The target is the Lj965 prophage protein: MTTIIGFEEYFSKIERKNCMRLIPVKQATTLLKRICNDKSKYREIKLLTAKKGRSITVKNNGIELTLIENGYLHFSKNYSLKEISTCRHAVQAAFRKEFPRSNRAYLMTVLE

Starting antibody Fv, with heavy (HC) and light (LC) chains each numbered sequentially: VH: DVQLQESGPSLVKPSQTLSLTCSVTGDSVGRRVWSWIRKFPGNRLEYMGYVTPLGETGYNPSLKSRISITRDTSKNQYYLDLNSVTTEDTATYYCANKGFRYWGQGTLVTVSA VL: DIVLTQSPATLSVTPGNSVSLSCRASQSIYNYLHWYQQKSHESPRLLIKYASTLLSGIPSRFSGSGSGTDFTLSINSVETEDFGMYFCQQGAQLLLTFGGGTKLEIK

Predicted starting complex, target first:
């Protein structure tokens, strides 16, 4: 089975690689709260520790939120956007788990 | 929030260069892939091309030698130049991001002698 | 080039009734098919991505289905604000193409 990468997927990869910036943890937590609803301008947020050894990725497709952890934990889980509080709790818990002593995080984003 | 706005002349003479500006607020031109699209009379939409964060471009083959998309990250703007226009280039021109979630309001450019 | 053929060109409907708009691709585009609405004097508005994913803020009376070459946009119980042009667009290649559009008008 051949996997085809479409226009948006191809350029989302380019945007992720070329928009990375270092932000304060407080800004990261605010962005994570905002992606957990249907009004975020971002389709995807990825945060990495300063040494880039751990990351979380949050994807929002308008119906579901996908949380991906790659650090102390390694998994991917989907959450319904109908349950915003559950989404926010899961995303914030993952952030605290993977970024326990961080003051700053690298941010990559993909616009909706 | 992300906003795009086209600007430029509304009337261009045949054989001249059509030049448009897209002004962007709420995000950085240098960090995103941006597009130009046009709509002809009769409601036909045509993708014209893109520019990437690396400054790389890709163009619709039907426009190749005539089109140039450039940017100025210090002004947070990107540009469309279409050379050697004819009346068949009369259209409403839109700027948009790669996902087409954000569009400018559109600007009608008429090519007429 | 991937050609997208939309039908019908014009669809007249009384508010409250339901409609389906067709988009057919000249070759398989998998699920890389997106739907837009454009009202007079407005920019296109993205409704549905990847054939069936409804964007946030779009009313649930809109839905999309299909894959491969045959796609449908459905509007359940059309409201007066829904009249306008509807376009499909393929994103399977770097050269993006649009369908010719369907005009949804009041009967």
């Amino acid at each position: 089975m051949t996997t085809i990468i479409g226009f948006e997927e191809y350029f989302s990869k380019i945007e992720r690689k070329n928009c990375m910036r270092l932000i304060p943890v407080k800004q990261a937590t605010t962005l994570l709260k905002r992606i957990c609803n249907d009004k975020s301008k971002y389709r995807e947020i990825k945060l990495l520790t300063a040494k880039k050894g751990r990351s979380i990725t949050v994807k929002n497709n308008g119906i579901e939120l996908t949380l991906i952890e790659n650090g102390y934990l390694h998994f991917s889980k989907n959450y319904s956007l109908k349950e915003i509080s559950t989404c926010r709790h899961a995303v914030q818990a993952a952030f605290r788990k993977e970024f326990p002593r961080s003051n700053r995080a690298y941010l990559m984003t993909v616009l909706e | 929030d992300v906003q795009l706005q086209e600007s430029g002349p509304s009337l261009v003479k045949p054989s001249q260069t059509l030049s448009l500006t897209c002004s962007v607020t709420g995000d950085s031109v240098g960090r995103r892939v941006w597009s130009w699209i046009r709509k002809f009379p009769g409601n036909r939409l045509e993708y014209m091309g893109y520019v990437t964060p690396l400054g790389e471009t890709g163009y619709n083959p039907s426009l190749k030698s005539r089109i140039s998309i450039t940017r100025d990250t210090s002004k947070n703007q990107y540009y469309l130049d279409l050379n050697s226009v004819t009346t068949e280039d009369t259209a409403t021109y839109y700027c948009a991001n790669k996902g087409f979630r954000y569009w400018g309001q559109g600007t009608l450019v008429t090519v007429s002698a | 080039d991937i050609v997208l053929t939309q039908s019908p060109a014009t669809l007249s409907v009384t508010p409250g009734n339901s409609v389906s708009l067709s988009c057919r691709a000249s070759q398989s585009i998998y699920n890389y098919l997106h739907w837009y609405q454009q009202k007079s004097h407005e920019s296109p508005r993205l409704l549905i991505k990847y054939a069936s994913t409804l964007l946030s803020g779009i009313p649930s009376r809109f839905s999309g289905s299909g894959s491969g070459t045959d796609f449908t946009l459905s509007i359940n119980s059309v409201e007066t604000e829904d009249f306008g042009m509807y376009f499909c667009q393929q994103g399977a290649q770097l050269l993006l193409t649009f369908g010719g559009g369907t005009k949804l008008e009041i009967k």

All structures and effects on binding here are computed predictions, plausible but unmeasured.

## Design 1

HC K98S with HC F100A is expected to hurt. In the parent sequence, this CDR-H3 lysine lies against target F11 and S12 and forms a salt bridge with target E15, while HC F100 only grazes target F7. The variant cannot be placed reliably, perhaps because serine lacks lysine's reach and charge.

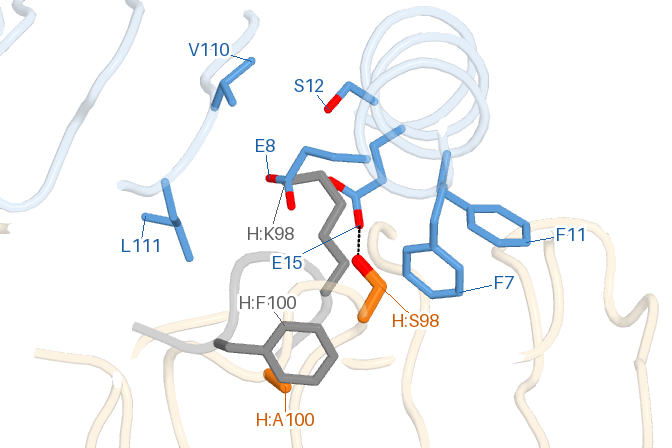
HC K98S and F100A near target F7, F11 and E15, with old side chains gray, new ones orange and target residues blue. Only one of the repeated predictions is pictured each time, with dashes for its possible hydrogen bonds; the text counts only contacts that most of the models share.

## Design 2

With HC K98H and HC G99N, the modelled interaction gets weaker, and no dependable binding mode emerges. A mostly neutral histidine probably replaces lysine poorly beside target E15. Asparagine also adds bulk where glycine only brushes target E8 and E112.

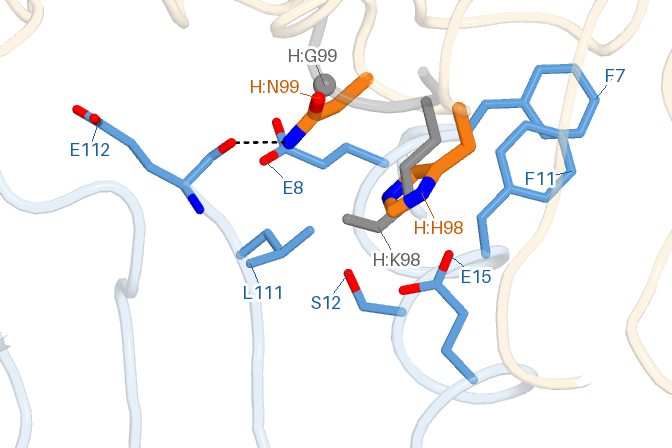
HC K98H and G99N near target E8, E15 and E112.

## Design 3

Pairing LC Y30W with LC Y50R is expected to hurt. LC Y30 in CDR-L1 rests on target I4, and LC Y50 in CDR-L2 hydrogen-bonds to target E8 and E9. Arginine might seem suited to those acids, but the variant's placement is too uncertain to show what either swap does.

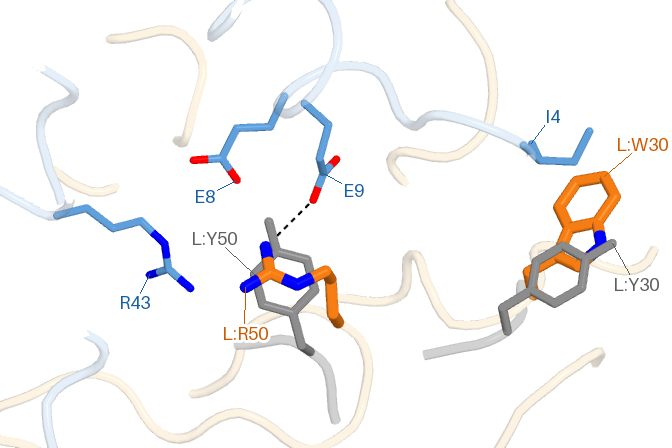
LC Y30W and Y50R near target I4, E8, E9 and R43.

## Design 4

HC V33L and LC G91A weaken the modelled interaction and leave the docking unsettled. Both original residues make backbone hydrogen bonds, HC V33 to target E15 and LC G91 to target F7, and the valine also touches target F11. Such close approaches may leave little room for larger side chains.

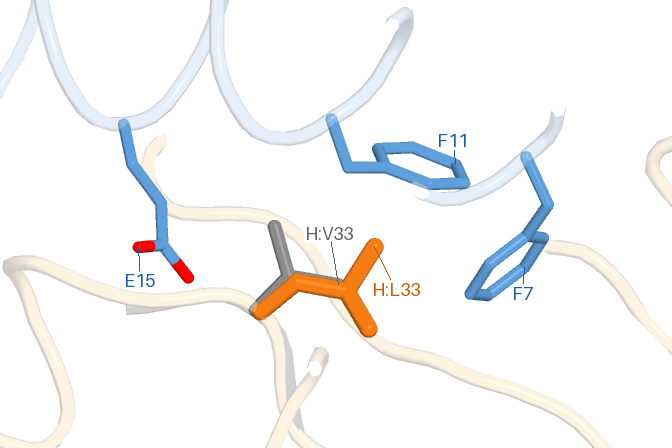
HC V33L, overlaid on the parent's pose, near target F7, F11 and E15.

## Design 5

LC S56H with LC L96V leaves the modelled interaction about the same. Histidine in CDR-L2 keeps the hydrogen bond to the target D38 backbone and also reaches target K39, while valine in CDR-L3 still meets target F7. The added contact brings no evident benefit, and the parent sequence stays.

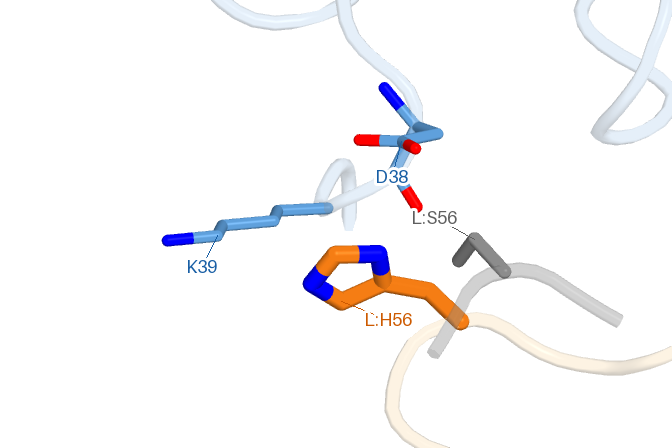
LC S56H beside target D38 and K39.

## Design 6

HC K98E plus HC F100L is expected to hurt badly. No reliable complex is predicted. Glutamate puts a negative charge where lysine pairs with target E15, so repulsion is a likely cause, although losing the ring near target F7 may contribute.

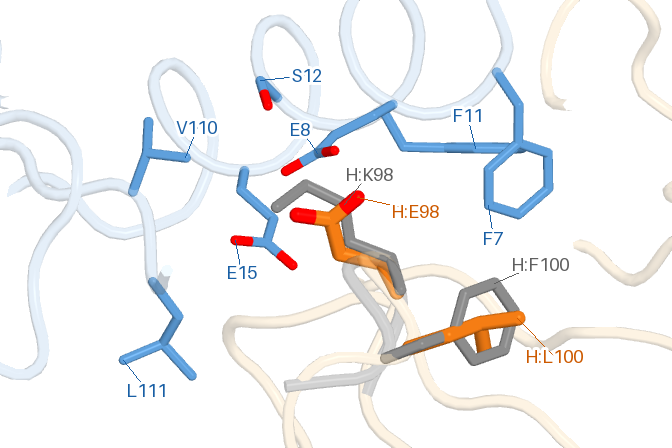
HC K98E and F100L, overlaid on the parent's pose, near target F7, F11 and E15.

## Design 7

With LC T53V and LC L96Y, the modelled interaction gets stronger. Threonine in CDR-L2 only skims target N61, whereas valine settles against target G62 and I63, a plausible home for a nonpolar side chain. At LC 96, leucine's contact with target F7 gives way to tyrosine against target F11, possibly a favorable aromatic pairing.

Elsewhere, HC K98 gains a hydrogen bond to the target L111 backbone, and LC Y50 loses its bond to target E9. Both swaps enter the parent sequence, their separate effects unknown.

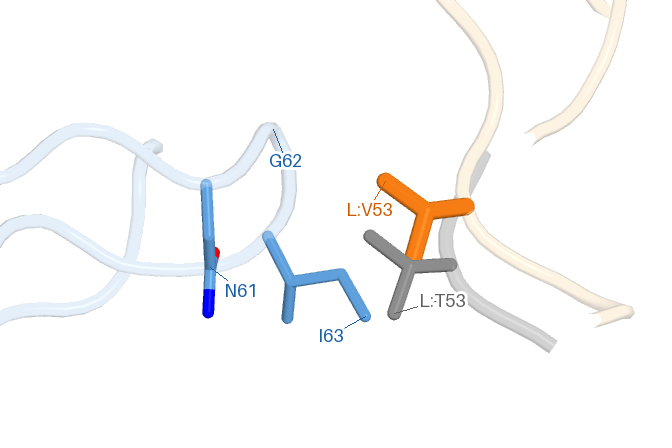
LC T53V beside target N61, G62 and I63.

## Design 8

HC R32H and HC V33K, both in CDR-H1, make the modelled interaction much weaker, with no trustworthy placement. Histidine probably cannot reproduce arginine's salt bridge to target E15 and hydrogen bonds to target T109. Lysine brings length and charge where compact valine meets target F11.

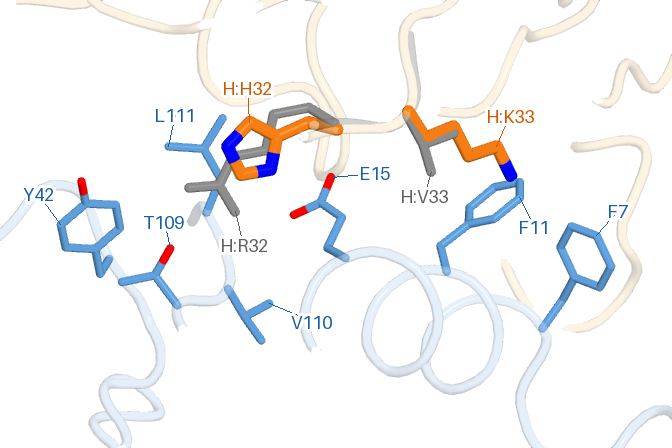
HC R32H and V33K, overlaid on the parent's pose, near target F11, E15 and T109.

## Design 9

HC R32Y with HC L54T is expected to help. Tyrosine gives up the salt bridge to target E15 and the bond to the target T109 backbone, yet still lies against target E15 and L111 and hydrogen-bonds to target T109. The smaller threonine in CDR-H2 largely lets go of target N18.

Nearby, HC D27 gains a salt bridge to target K41 and a hydrogen bond to target Y42, so the benefit may come from a better-seated CDR-H1. Both swaps carry forward.

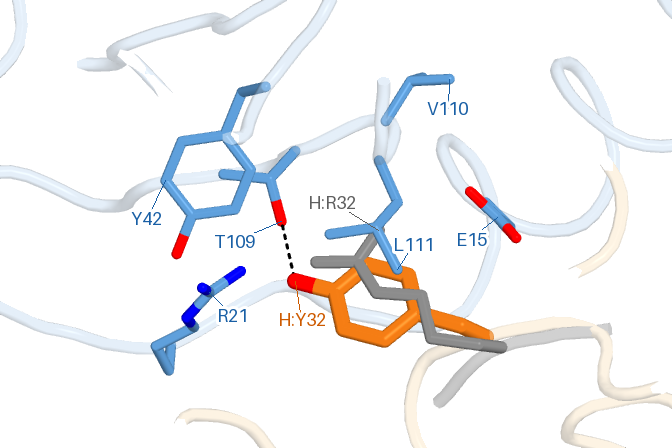
HC R32Y among target E15, Y42, T109 and L111.

## Design 10

HC G26T and HC G99S strengthen the modelled interaction. Threonine keeps glycine's backbone hydrogen bond to target K41. Serine bonds to the target E112 backbone, where glycine has no lasting contact, and HC V2 and K98 gain contact with target L111 and S12 respectively. The serine bond is a plausible explanation, though neither swap is tested alone. Both join the parent sequence.

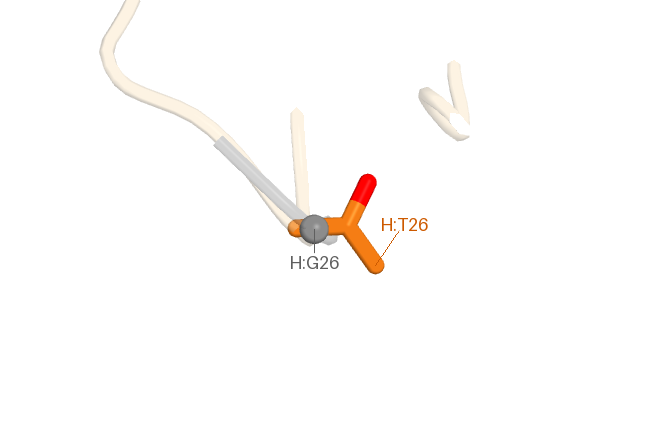
HC G26T, with no target residue near enough to draw.

## Design 11

Combining HC G30S with HC K98A is expected to hurt greatly, and the binder finds no settled position. HC G30 hardly meets target C19, so the likelier cause is alanine removing the lysine side chain that packs against target F11 and S12 and pairs with target E15.

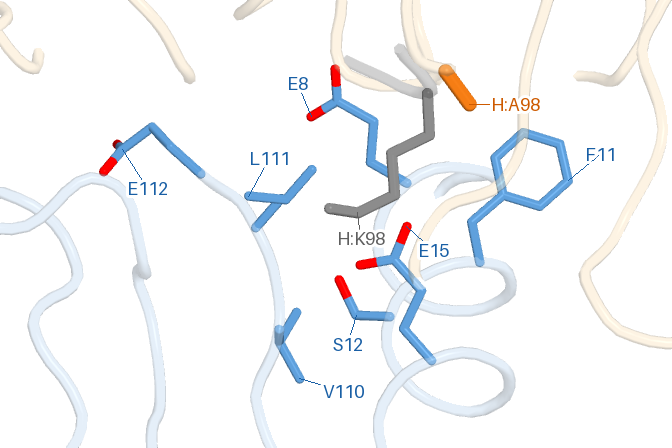
HC K98A, overlaid on the parent's pose, near target F11, S12, E15 and L111.

## Design 12

After HC Y32R and HC S99N, the modelled interaction gets weaker. Arginine recovers its salt bridge with target E15, but HC D27 loses its hydrogen bond to target Y42. Asparagine rests on target E8 instead of bonding to the target E112 backbone. The restored charge pair apparently does not offset these changes.

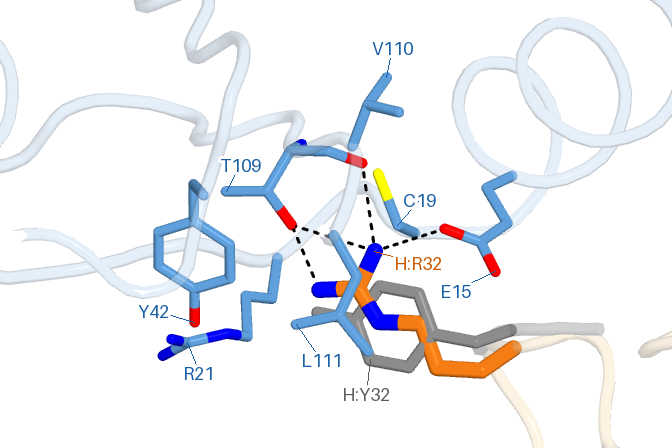
HC Y32R among target E15, Y42, T109 and L111.

## Design 13

HC T26L with HC V33Y is expected to hurt severely. The bound arrangement is unresolved, but tyrosine may be too large for valine's place against target F11. HC 26 bonds to target K41 through its backbone, which leucine could in principle still do.

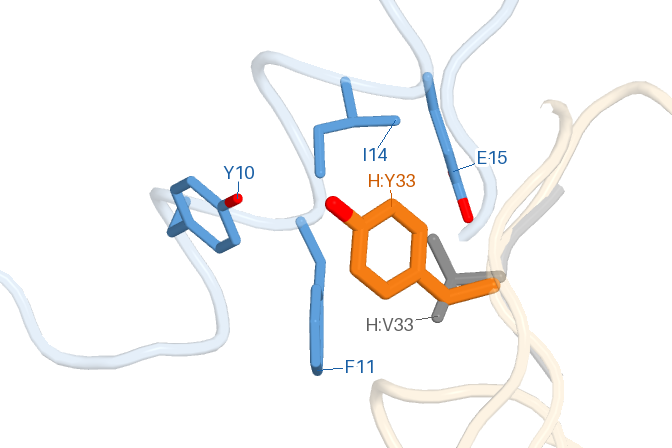
HC V33Y, overlaid on the parent's pose, near target Y10, F11, I14 and E15.

## Design 14

HC D27F and HC K98H leave the modelled interaction far weaker. Phenylalanine lies against target K41, Y42 and L111 but forfeits aspartate's salt bridge and hydrogen bond. Histidine retains only target F11, losing lysine's links to target S12, E15 and L111. The HC T26 backbone bond to target K41 also disappears. Packing seems a poor substitute for these polar contacts.

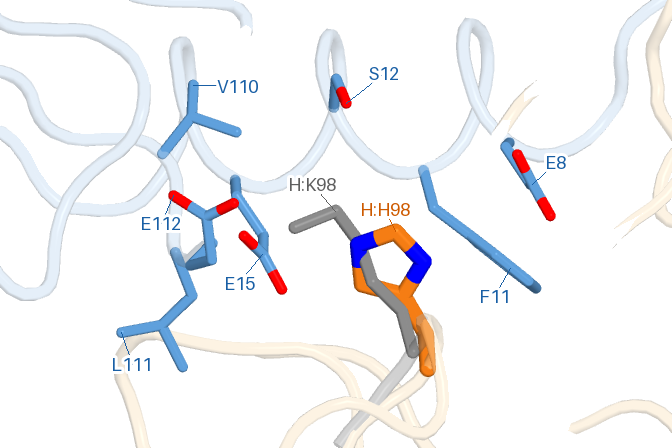
HC K98H near target F11, S12, E15 and L111.

## Design 15

HC R31Y with LC L55F is expected to make little difference. Tyrosine keeps arginine's contacts with target C19 and R21, and phenylalanine, like leucine, touches target E112. Removing the positive charge beside target R21 brings no clear gain in this pairing, so neither swap is kept.

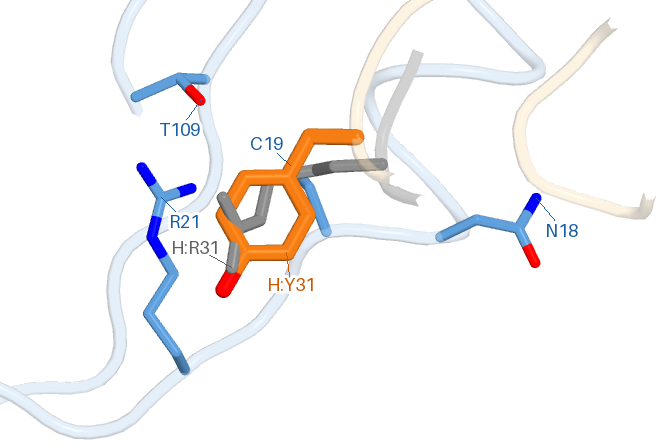
HC R31Y beside target N18, C19 and R21.

## What the target wants

Design 10 is the best overall, with a confidently modelled interface and far stronger predicted binding than the start. It carries HC G26T, R32Y, L54T and G99S, plus LC T53V and L96Y.

Final sequence: VH: DVQLQESGPSLVKPSQTLSLTCSVTTDSVGRYVWSWIRKFPGNRLEYMGYVTPTGETGYNPSLKSRISITRDTSKNQYYLDLNSVTTEDTATYYCANKSFRYWGQGTLVTVSA VL: DIVLTQSPATLSVTPGNSVSLSCRASQSIYNYLHWYQQKSHESPRLLIKYASVLLSGIPSRFSGSGSGTDFTLSINSVETEDFGMYFCQQGAQLLYTFGGGTKLEIK

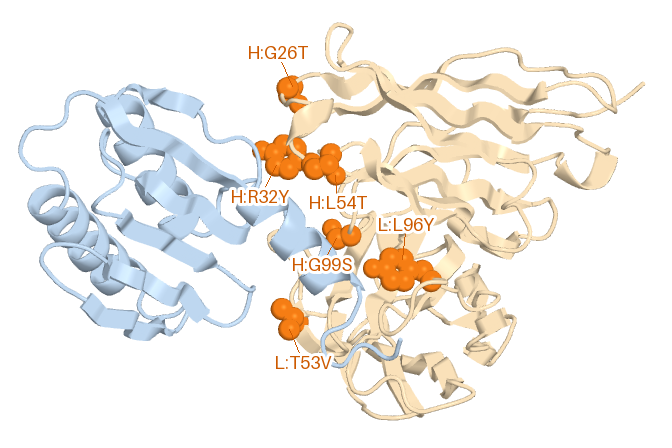
The final complex, with the target pale blue, the binder pale orange and side chains that differ from the start as orange spheres.

The predictions favor a long, positive lysine at HC 98 and a compact valine at HC 33, both engaging target F11 and E15. Around them, they favor tyrosine at HC 32 against target T109 and L111, aspartate at HC 27 for target K41 and Y42, and a small hydrogen-bonding serine at HC 99 for the target E112 backbone. On the LC, they favor an aromatic at 96 against target F7 and F11, a small nonpolar residue at 53 beside target I63, and keeping glycine at 91, whose backbone bonds to target F7.

The predictions disfavor replacing HC K98, enlarging HC V33, or trading the polar contacts of HC D27 for bulk. Because every swap comes with a partner, these preferences for single positions remain inferences, best supported at HC 98 and 33.